Biochemist: What surface does the nanobody cover on this DUF6508 domain-containing protein from Acetoanaerobium? These are the starting sequences.

Target: MNNKDKKQLLINLHVPNTEYKHEVFYKALQEMDDLIGDYSKYFIDMDVDKALELTATANYELCCALLTLTLREDYWSEGSFEERYKAGQIMDIVNRMIELLE

Nanobody: QVQLVESGGGLVQPGGSLRLSCAASGSDIVFDAEGWYRQAPGEQRESVASMDLGGLTRYADSVKGRFTISRDNAKNTVALQMNSLKPEDTAVYYCHAFGEGTGDPENYWGQGTQVTVSS

The predicted pose of the binder on its target:
Amino acid sequence: MNNKDKKQLLINLHVPNTEYKHEVFYKALQEMDDLIGDYSKYFIDMDVDKALELTATANYELCCALLTLTLREDYWSEGSFEERYKAGQIMDIVNRMIELLE
Amino acid sequence: QVQLVESGGGLVQPGGSLRLSCAASGSDIVFDAEGWYRQAPGEQRESVASMDLGGLTRYADSVKGRFTISRDNAKNTVALQMNSLKPEDTAVYYCHAFGEGTGDPENYWGQGTQVTVSS
């Protein structure tokens, strides 16, 4: 998928639809081929909250790792994705990704 | 057949400390994450602390600064150090592990250990 199509897909995540957000974000990242299965290598022995502070200065690859992290975390920390979405942390990552795509 | 066995629960006064331990046996499966949940009577279970394969940690807001999760890879154990305990921490604590193994997501649960914080 080229950067123009990725950018549009990421912009479409801003639609105010309150239906289940986790699956929508997962499918978007999967369709872009930007899921980073080994995301954990970017955050060795780190606190998740500390890792999310990196968003503001992250490059595109680190953003993909951060978003993958938040999607995977919910599998073993039930409700975490919704909490981070409500805190604006998920959309901060998405907006940074849009910024980095030309 | 994976088995998770908790230990270290008990009765403690407010302000006290306990250390929970969880031993995994019965497989060489590498878990994507391990952690602790708790459930008080009449409440939904909640995630307390977790650690993924890279050592990335997460804590519930109610326990940050008081609880510490750690892992001993040589002994295949995960521990929860609980300091400054409060009556609100009273619950059954469950060891939890998550892994996809051969591509199927699997959750593994211990039997639970009671923690009671009471004066």
């Amino acid at each position: 998928m080229n950067n123009k199509d990725k950018k549009q897909l990421l912009i479409n995540l801003h639609v105010p639809n309150t239906e289940y957000k986790h699956e929508v974000f997962y499918k978007a990242l999967q369709e872009m081929d930007d899921l980073i299965g080994d995301y954990s290598k970017y955050f060795i022995d780190m606190d998740v909250d500390k890792a999310l502070e990196l968003t503001a200065t992250a490059n595109y690859e680190l953003c993909c790792a951060l978003l993958t992290l938040t999607l995977r975390e919910d599998y073993w920390s039930e409700g975490s994705f919704e909490e981070r979405y409500k805190a604006g942390q998920i959309m901060d990552i998405v907006n940074r990704m849009i910024e980095l795509l030309e | 057949q994976v088995q998770l066995v908790e230990s270290g629960g008990g009765l403690v006064q407010p302000g006290g400390s306990l250390r929970l331990s969880c031993a995994a046996s019965g497989s060489d499966i590498v878990f994507d994450a391990e952690g602790w949940y708790r459930q008080a009577p009449g409440e939904q279970r909640e995630s307390v602390a977790s650690m993924d394969l890279g050592g990335l940690t997460r804590y519930a807001d109610s326990v940050k600064g008081r609880f510490t999760i750690s892992r001993d890879n040589a002994k295949n154990t995960v521990a929860l150090q609980m300091n400054s305990l409060k009556p609100e921490d009273t619950a059954v604590y469950y060891c939890h592990a998550f892994g996809e193994g051969t591509g199927d997501p699997e959750n593994y649960w211990g039997q639970g250990t009671q923690v009671t914080v009471s004066s």

Structural biologist: It covers helices and adjoining loops. One side includes the target's Y39, S40, K41 and the loop from F43 to D47. The other presents Y75, W76 and S77 amid charged residues such as R72, E78 and E83. All structures and binding outcomes here come from computer prediction, not measurement. Numbering is sequential along each chain, with no antibody scheme.

Biochemist: Each step changes the binder and is compared with the working design, the best so far. What does H96I+E100L do in CDR3?

Structural biologist: It ranks far worse. H96 lies against the target's W76, and E100 forms a salt bridge with its R72. Leucine cannot pair with that charge, but the variant has no reliable docked position, and the two substitutions cannot be separated.

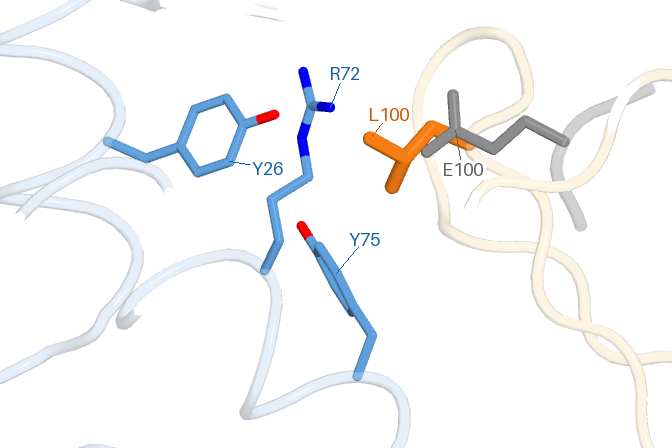
E100L near target Y26, R72 and Y75, with the old side chain gray, the new one orange and target residues blue. Dashes in these pictures mark polar contacts in a single prediction; the text goes by what most predictions agree on, which may be fewer bonds.

Biochemist: And L56Q, in CDR2?

Structural biologist: This is predicted to impair binding severely. L56 nestles among the target's F43, M46, V48 and L69, and with glutamine no convincing complex forms. A polar amide probably pays to shed water without finding partners in that greasy patch.

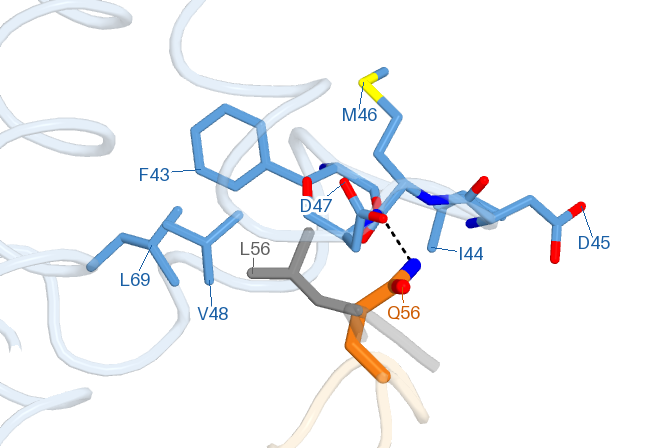
L56Q beside the target's F43 to V48 stretch and L69.

Biochemist: What about S50L, also in CDR2?

Structural biologist: It is far inferior by the score. S50 hydrogen-bonds to the target's S77. Leucine removes the hydroxyl and adds bulk, either of which might explain why the binder's placement becomes uncertain.

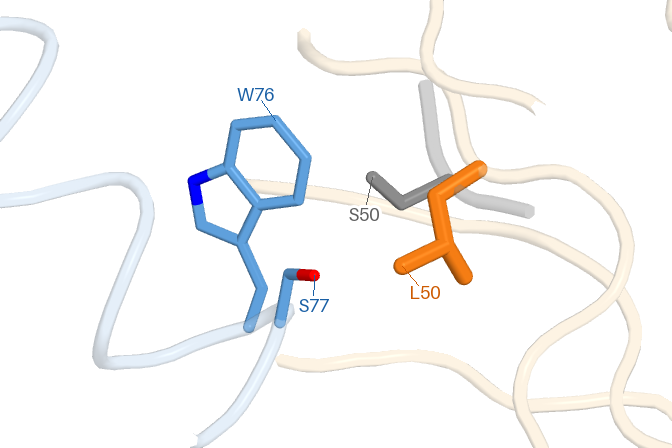
S50L with target W76 and S77.

Biochemist: How does E34M+G54L fare?

Structural biologist: It is expected to enhance affinity and becomes the working design. L54 keeps glycine's backbone hydrogen bond to the target's D45 and adds a side chain against S40, K41 and I44. Nearby, the binder's D52 switches its hydrogen bond from Y39 to S40, and S47 replaces S50 in bonding to S77. The extra packing is a plausible cause, although M34 in CDR1, which has no lasting target contact, could contribute indirectly.

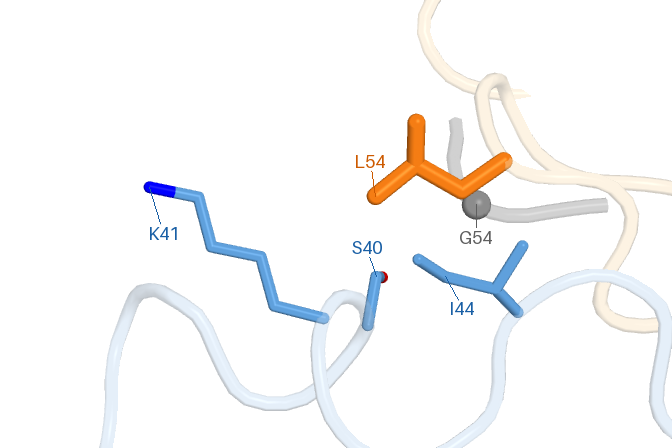
G54L with target S40, K41 and I44.

Biochemist: Next comes V30I+R58Y.

Structural biologist: That ranks much worse. R58, in CDR2, hydrogen-bonds to the target's S77 and forms a salt bridge with E83, despite the like charge of R84 nearby. Tyrosine rests against W76 and S77 but gives up those polar links. Position 30 stays off the interface, so I suspect the loss of arginine.

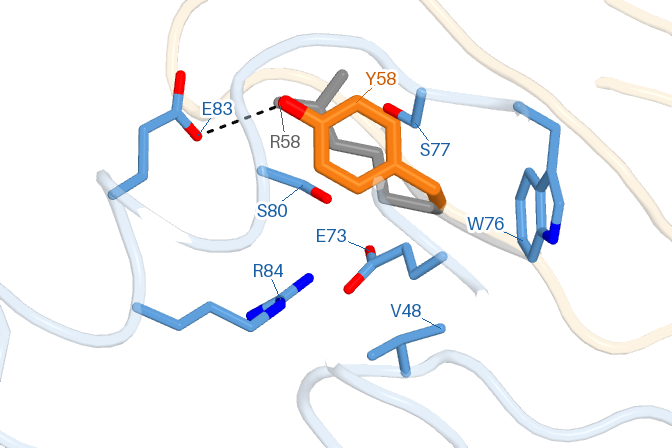
R58Y amid target E73, W76, S77, E83 and R84.

Biochemist: What does R58F do alone?

Structural biologist: It is expected to reduce affinity sharply, and no dependable binding arrangement emerges. Phenylalanine offers neither charge for the target's E83 nor a hydrogen bond for S77. This single substitution suggests that arginine does real work here.

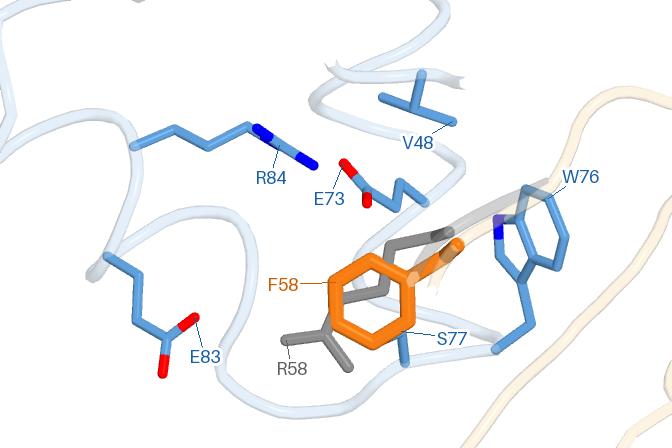
R58F near target V48, E73, S77, E83 and R84.

Biochemist: And E106Y, in CDR3?

Structural biologist: It is superior by the score and is carried forward. Neither residue touches the target consistently. A salt bridge appears between the binder's framework K64 and the target's D47, but the contacts do not explain how this substitution helps.

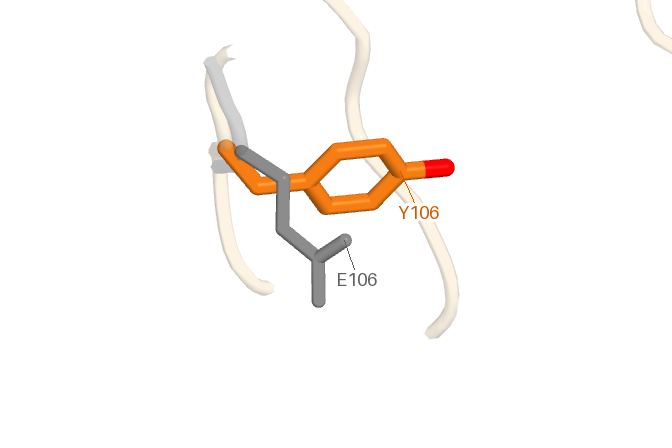
E106Y, with no target residue close enough to draw.

Biochemist: What happens with R58F+E100D?

Structural biologist: The pair ranks far worse, with no trustworthy placement. The link from R58 to the target's E83 is removed, and the shorter aspartate might struggle to reach R72. Since R58F is already so damaging by itself, we learn little about E100D.

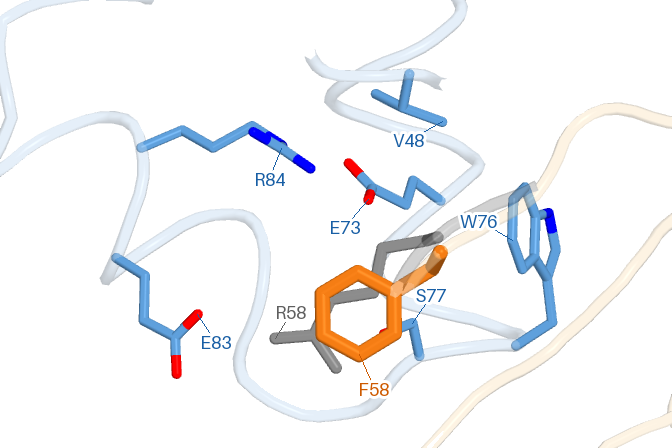
R58F near target S77, E83 and R84, with the variant laid onto the earlier design's pose.

Biochemist: How about H96V?

Structural biologist: It ranks about the same, and the working design stays. Valine loses histidine's contact with the target's W76. The binder's F98 also leaves Y75, while P105 moves against it and E100 packs closer to R72. The histidine seems dispensable, perhaps because its neighbours compensate.

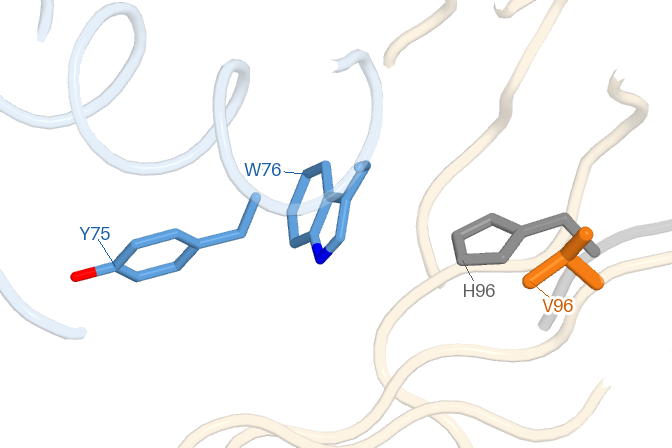
H96V with target Y75 and W76.

Biochemist: What comes of T57S+N107F?

Structural biologist: It is predicted to impair binding. In CDR2, serine preserves threonine's backbone hydrogen bonds to the target's M46 and V48. In CDR3, phenylalanine lies against Y75, which N107 only grazes. Added contact evidently does not ensure a better design, and these contacts leave the decline unexplained.

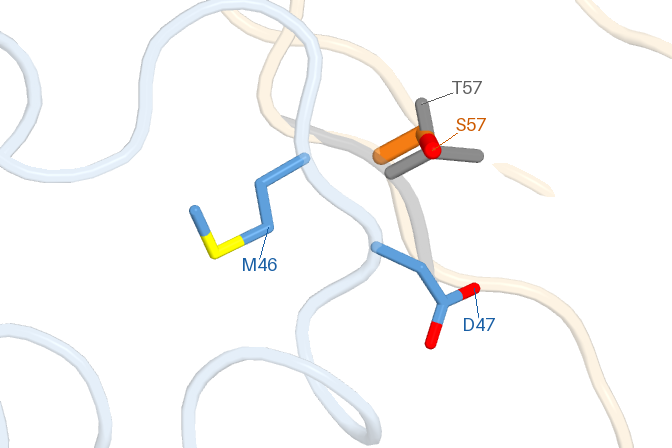
T57S beside target M46 and D47.

Biochemist: And S50N+R58T?

Structural biologist: That combination is inferior by the score. Like serine, N50 touches the target's W76 and hydrogen-bonds to its backbone. T58 finds a hydrogen bond to E73 but loses S77 and E83, and the binder's K64 lets go of D47. The missing arginine is the likelier cause, though asparagine is not tested alone.

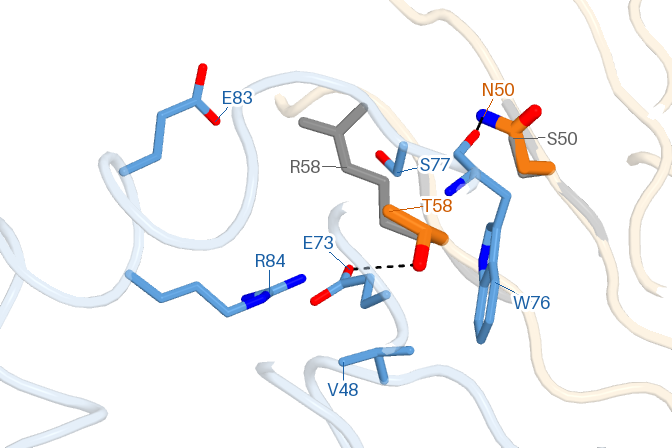
R58T and S50N near target E73, W76, S77 and E83.

Biochemist: What is the outcome of D52T+L53D, in CDR2?

Structural biologist: It is predicted to improve binding and becomes the working design. Position 52 trades a hydrogen bond to the target's S40 for packing against W76, which suits threonine's methyl group. D53 makes no persistent contact. The binder's L56 gains Y39 and F43, and R58 gains V48, while L54 loses I44. The loop may be seated better overall, but the credit belongs to the pair.

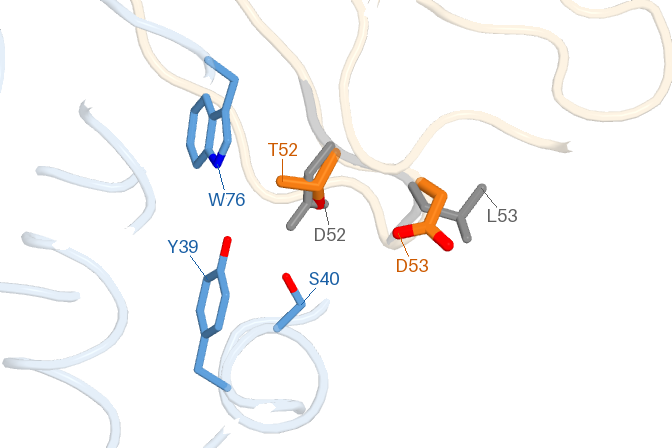
D52T and L53D with target Y39, S40 and W76.

Biochemist: Then L56D+R58D?

Structural biologist: It is expected to reduce affinity greatly, and the complex is no longer modelled with confidence. One carboxylate replaces a leucine surrounded by the target's Y39, F43, V48, L69 and W76. The other replaces the partner of E83 with a like charge. Either could be enough.

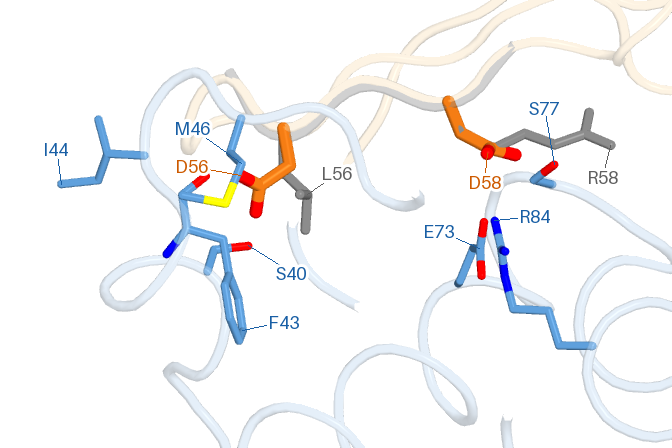
L56D and R58D near target F43, M46, E73, S77 and R84, with the variant laid onto the earlier design's pose.

Biochemist: What about L56F+E100G?

Structural biologist: This ranks far worse and yields no credible docking. Phenylalanine is hydrophobic but may be too large for leucine's niche, while glycine removes the salt bridge to the target's R72 and could loosen CDR3. I cannot apportion the damage.

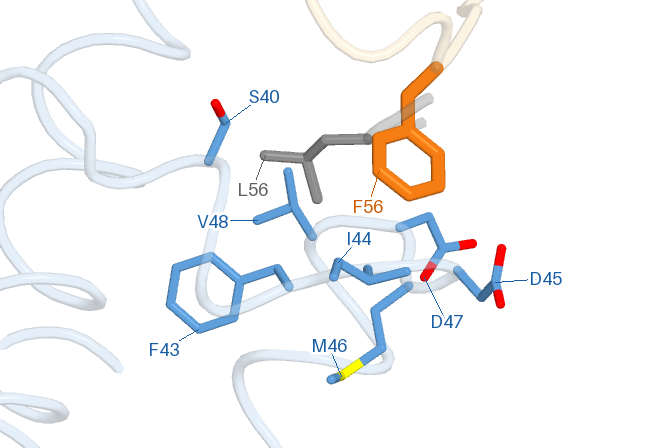
L56F beside target S40 and the F43 to V48 stretch.

Biochemist: How does D104V+N107H compare, in CDR3?

Structural biologist: It is level by the score and is not kept. Position 104 has no regular target contact with either side chain. H107 sits against the target's Y75 more fully than asparagine does, so once again a ring there brings no net gain.

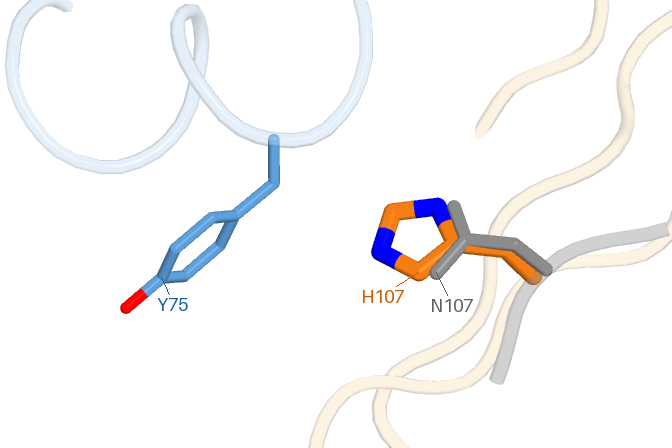
N107H with target Y75.

Biochemist: And T52D+N107D?

Structural biologist: It ranks worse. D52 recovers the hydrogen bond to the target's S40 but gives up W76. The binder's L56 loses F43 and W76, R58 loses V48, and D107 drifts from Y75. That fits threonine helping to seat CDR2, although D52 now neighbours another acid, D53, and N107D may share the blame.

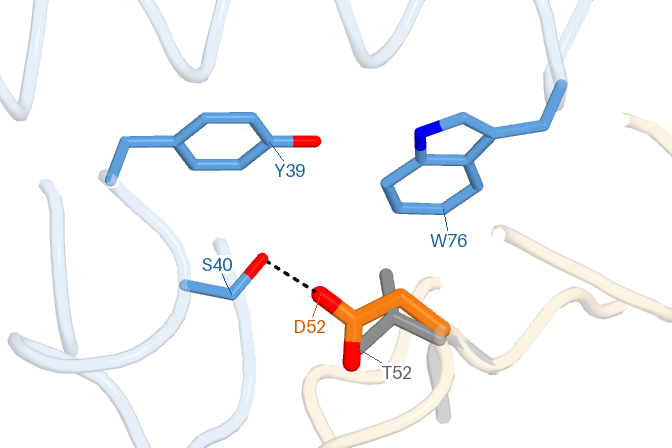
T52D with target Y39, S40 and W76.

Biochemist: What does L56V do?

Structural biologist: Predicted binding is essentially unchanged, and leucine stays. Valine touches the target's S40 and F43 without leucine's reach to Y39, V48, L69 and W76. Set beside glutamine, this suggests that nonpolar character matters more than filling the whole niche.

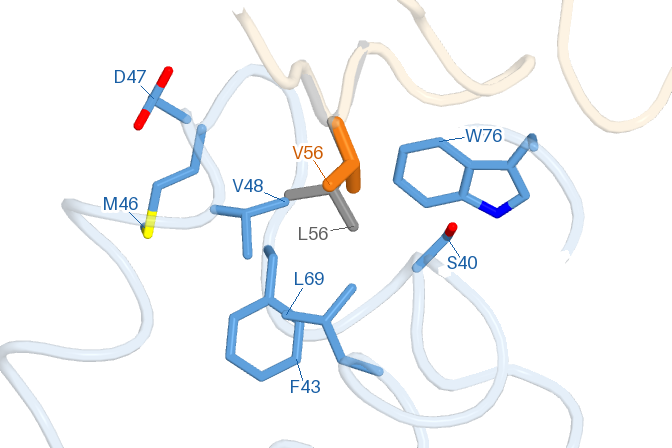
L56V among target S40, F43, V48, L69 and W76.

Biochemist: How about L54I+R58Y?

Structural biologist: It is far inferior by the score. I54 keeps the backbone bond to the target's D45 and swaps K41 for I44. Y58 lies along E73, S77 and S80 and even hydrogen-bonds to E83, but the salt bridge is gone, and the binder's acidic D61 now approaches E83. A neutral hydrogen bond seems a poor replacement for the charge pair, though isoleucine may also cost something.

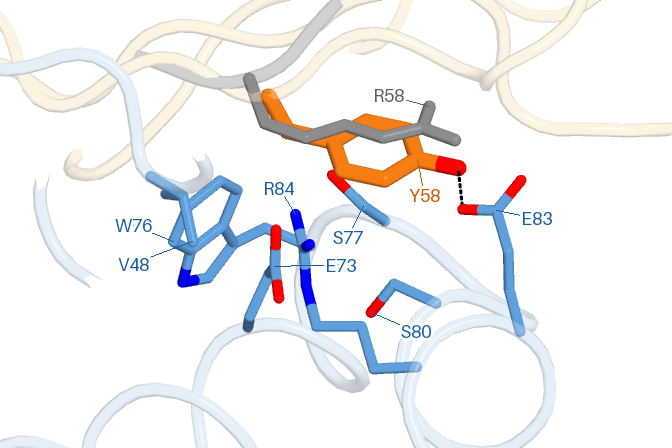
R58Y near target E73, S77, S80, E83 and R84.

Biochemist: And T57S by itself?

Structural biologist: It ranks about the same and is not adopted. The hydrogen bonds to the target's M46 and V48 persist, as they use the backbone, although the binder's L56 slips off W76. This points toward N107F as the liability in the earlier pairing, with the caveat that the working design has changed since.

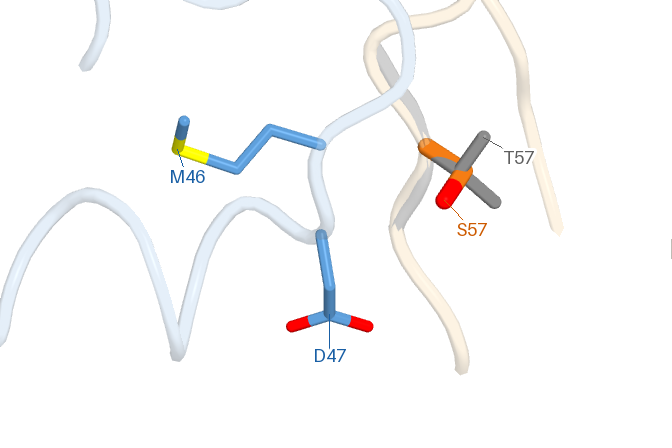
T57S with target M46 and D47.

Biochemist: Which design comes out best overall?

Structural biologist: The one carrying E34M+D52T+L53D+G54L+E106Y. It ranks far better than the start, and its interface is predicted with confidence.

Final nanobody: QVQLVESGGGLVQPGGSLRLSCAASGSDIVFDAMGWYRQAPGEQRESVASMTDLGLTRYADSVKGRFTISRDNAKNTVALQMNSLKPEDTAVYYCHAFGEGTGDPYNYWGQGTQVTVSS

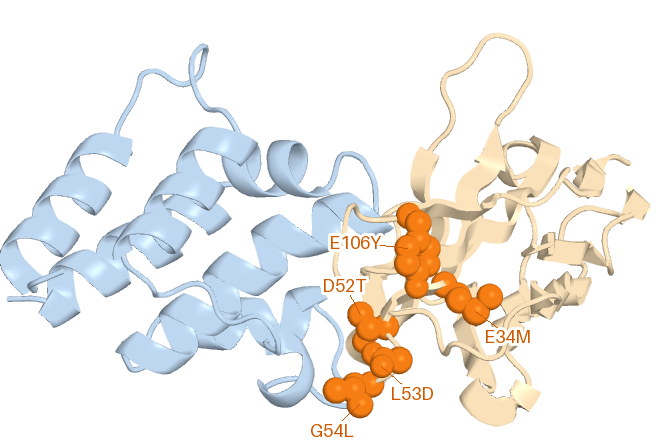
The whole final complex, with the target pale blue, the binder pale orange and side chains that differ from the start as orange spheres.

Biochemist: So what does this target want from a binder?

Structural biologist: The predictions favor an interface centred on CDR2. Backbone at binder positions 54 and 57 pairs with the target's D45, M46 and V48. Position 56 wants an aliphatic side chain, leucine or valine, in the patch around F43. Leucine at 54, against S40 and K41, and threonine at 52, against W76, are favored too, though each arrives with a second substitution. The binder's A33, S50 and F98 also gather around W76, with small, polar serine preferred to leucine at 50.

Around that core, the predictions favor complementary charges, above all arginine at 58 facing the target's E83, since every variant without it ranks worse. Glutamate at 100 facing R72 looks worth keeping, although it is never changed alone. The framework's Y37, S47 and K64 add polar links to E78, S77 and D49, and tyrosine at 106 is favored without direct contact. The things to avoid are a polar side chain at 56, a bulky hydrophobe at 50, and trading away the charge at 58 for aromatic packing.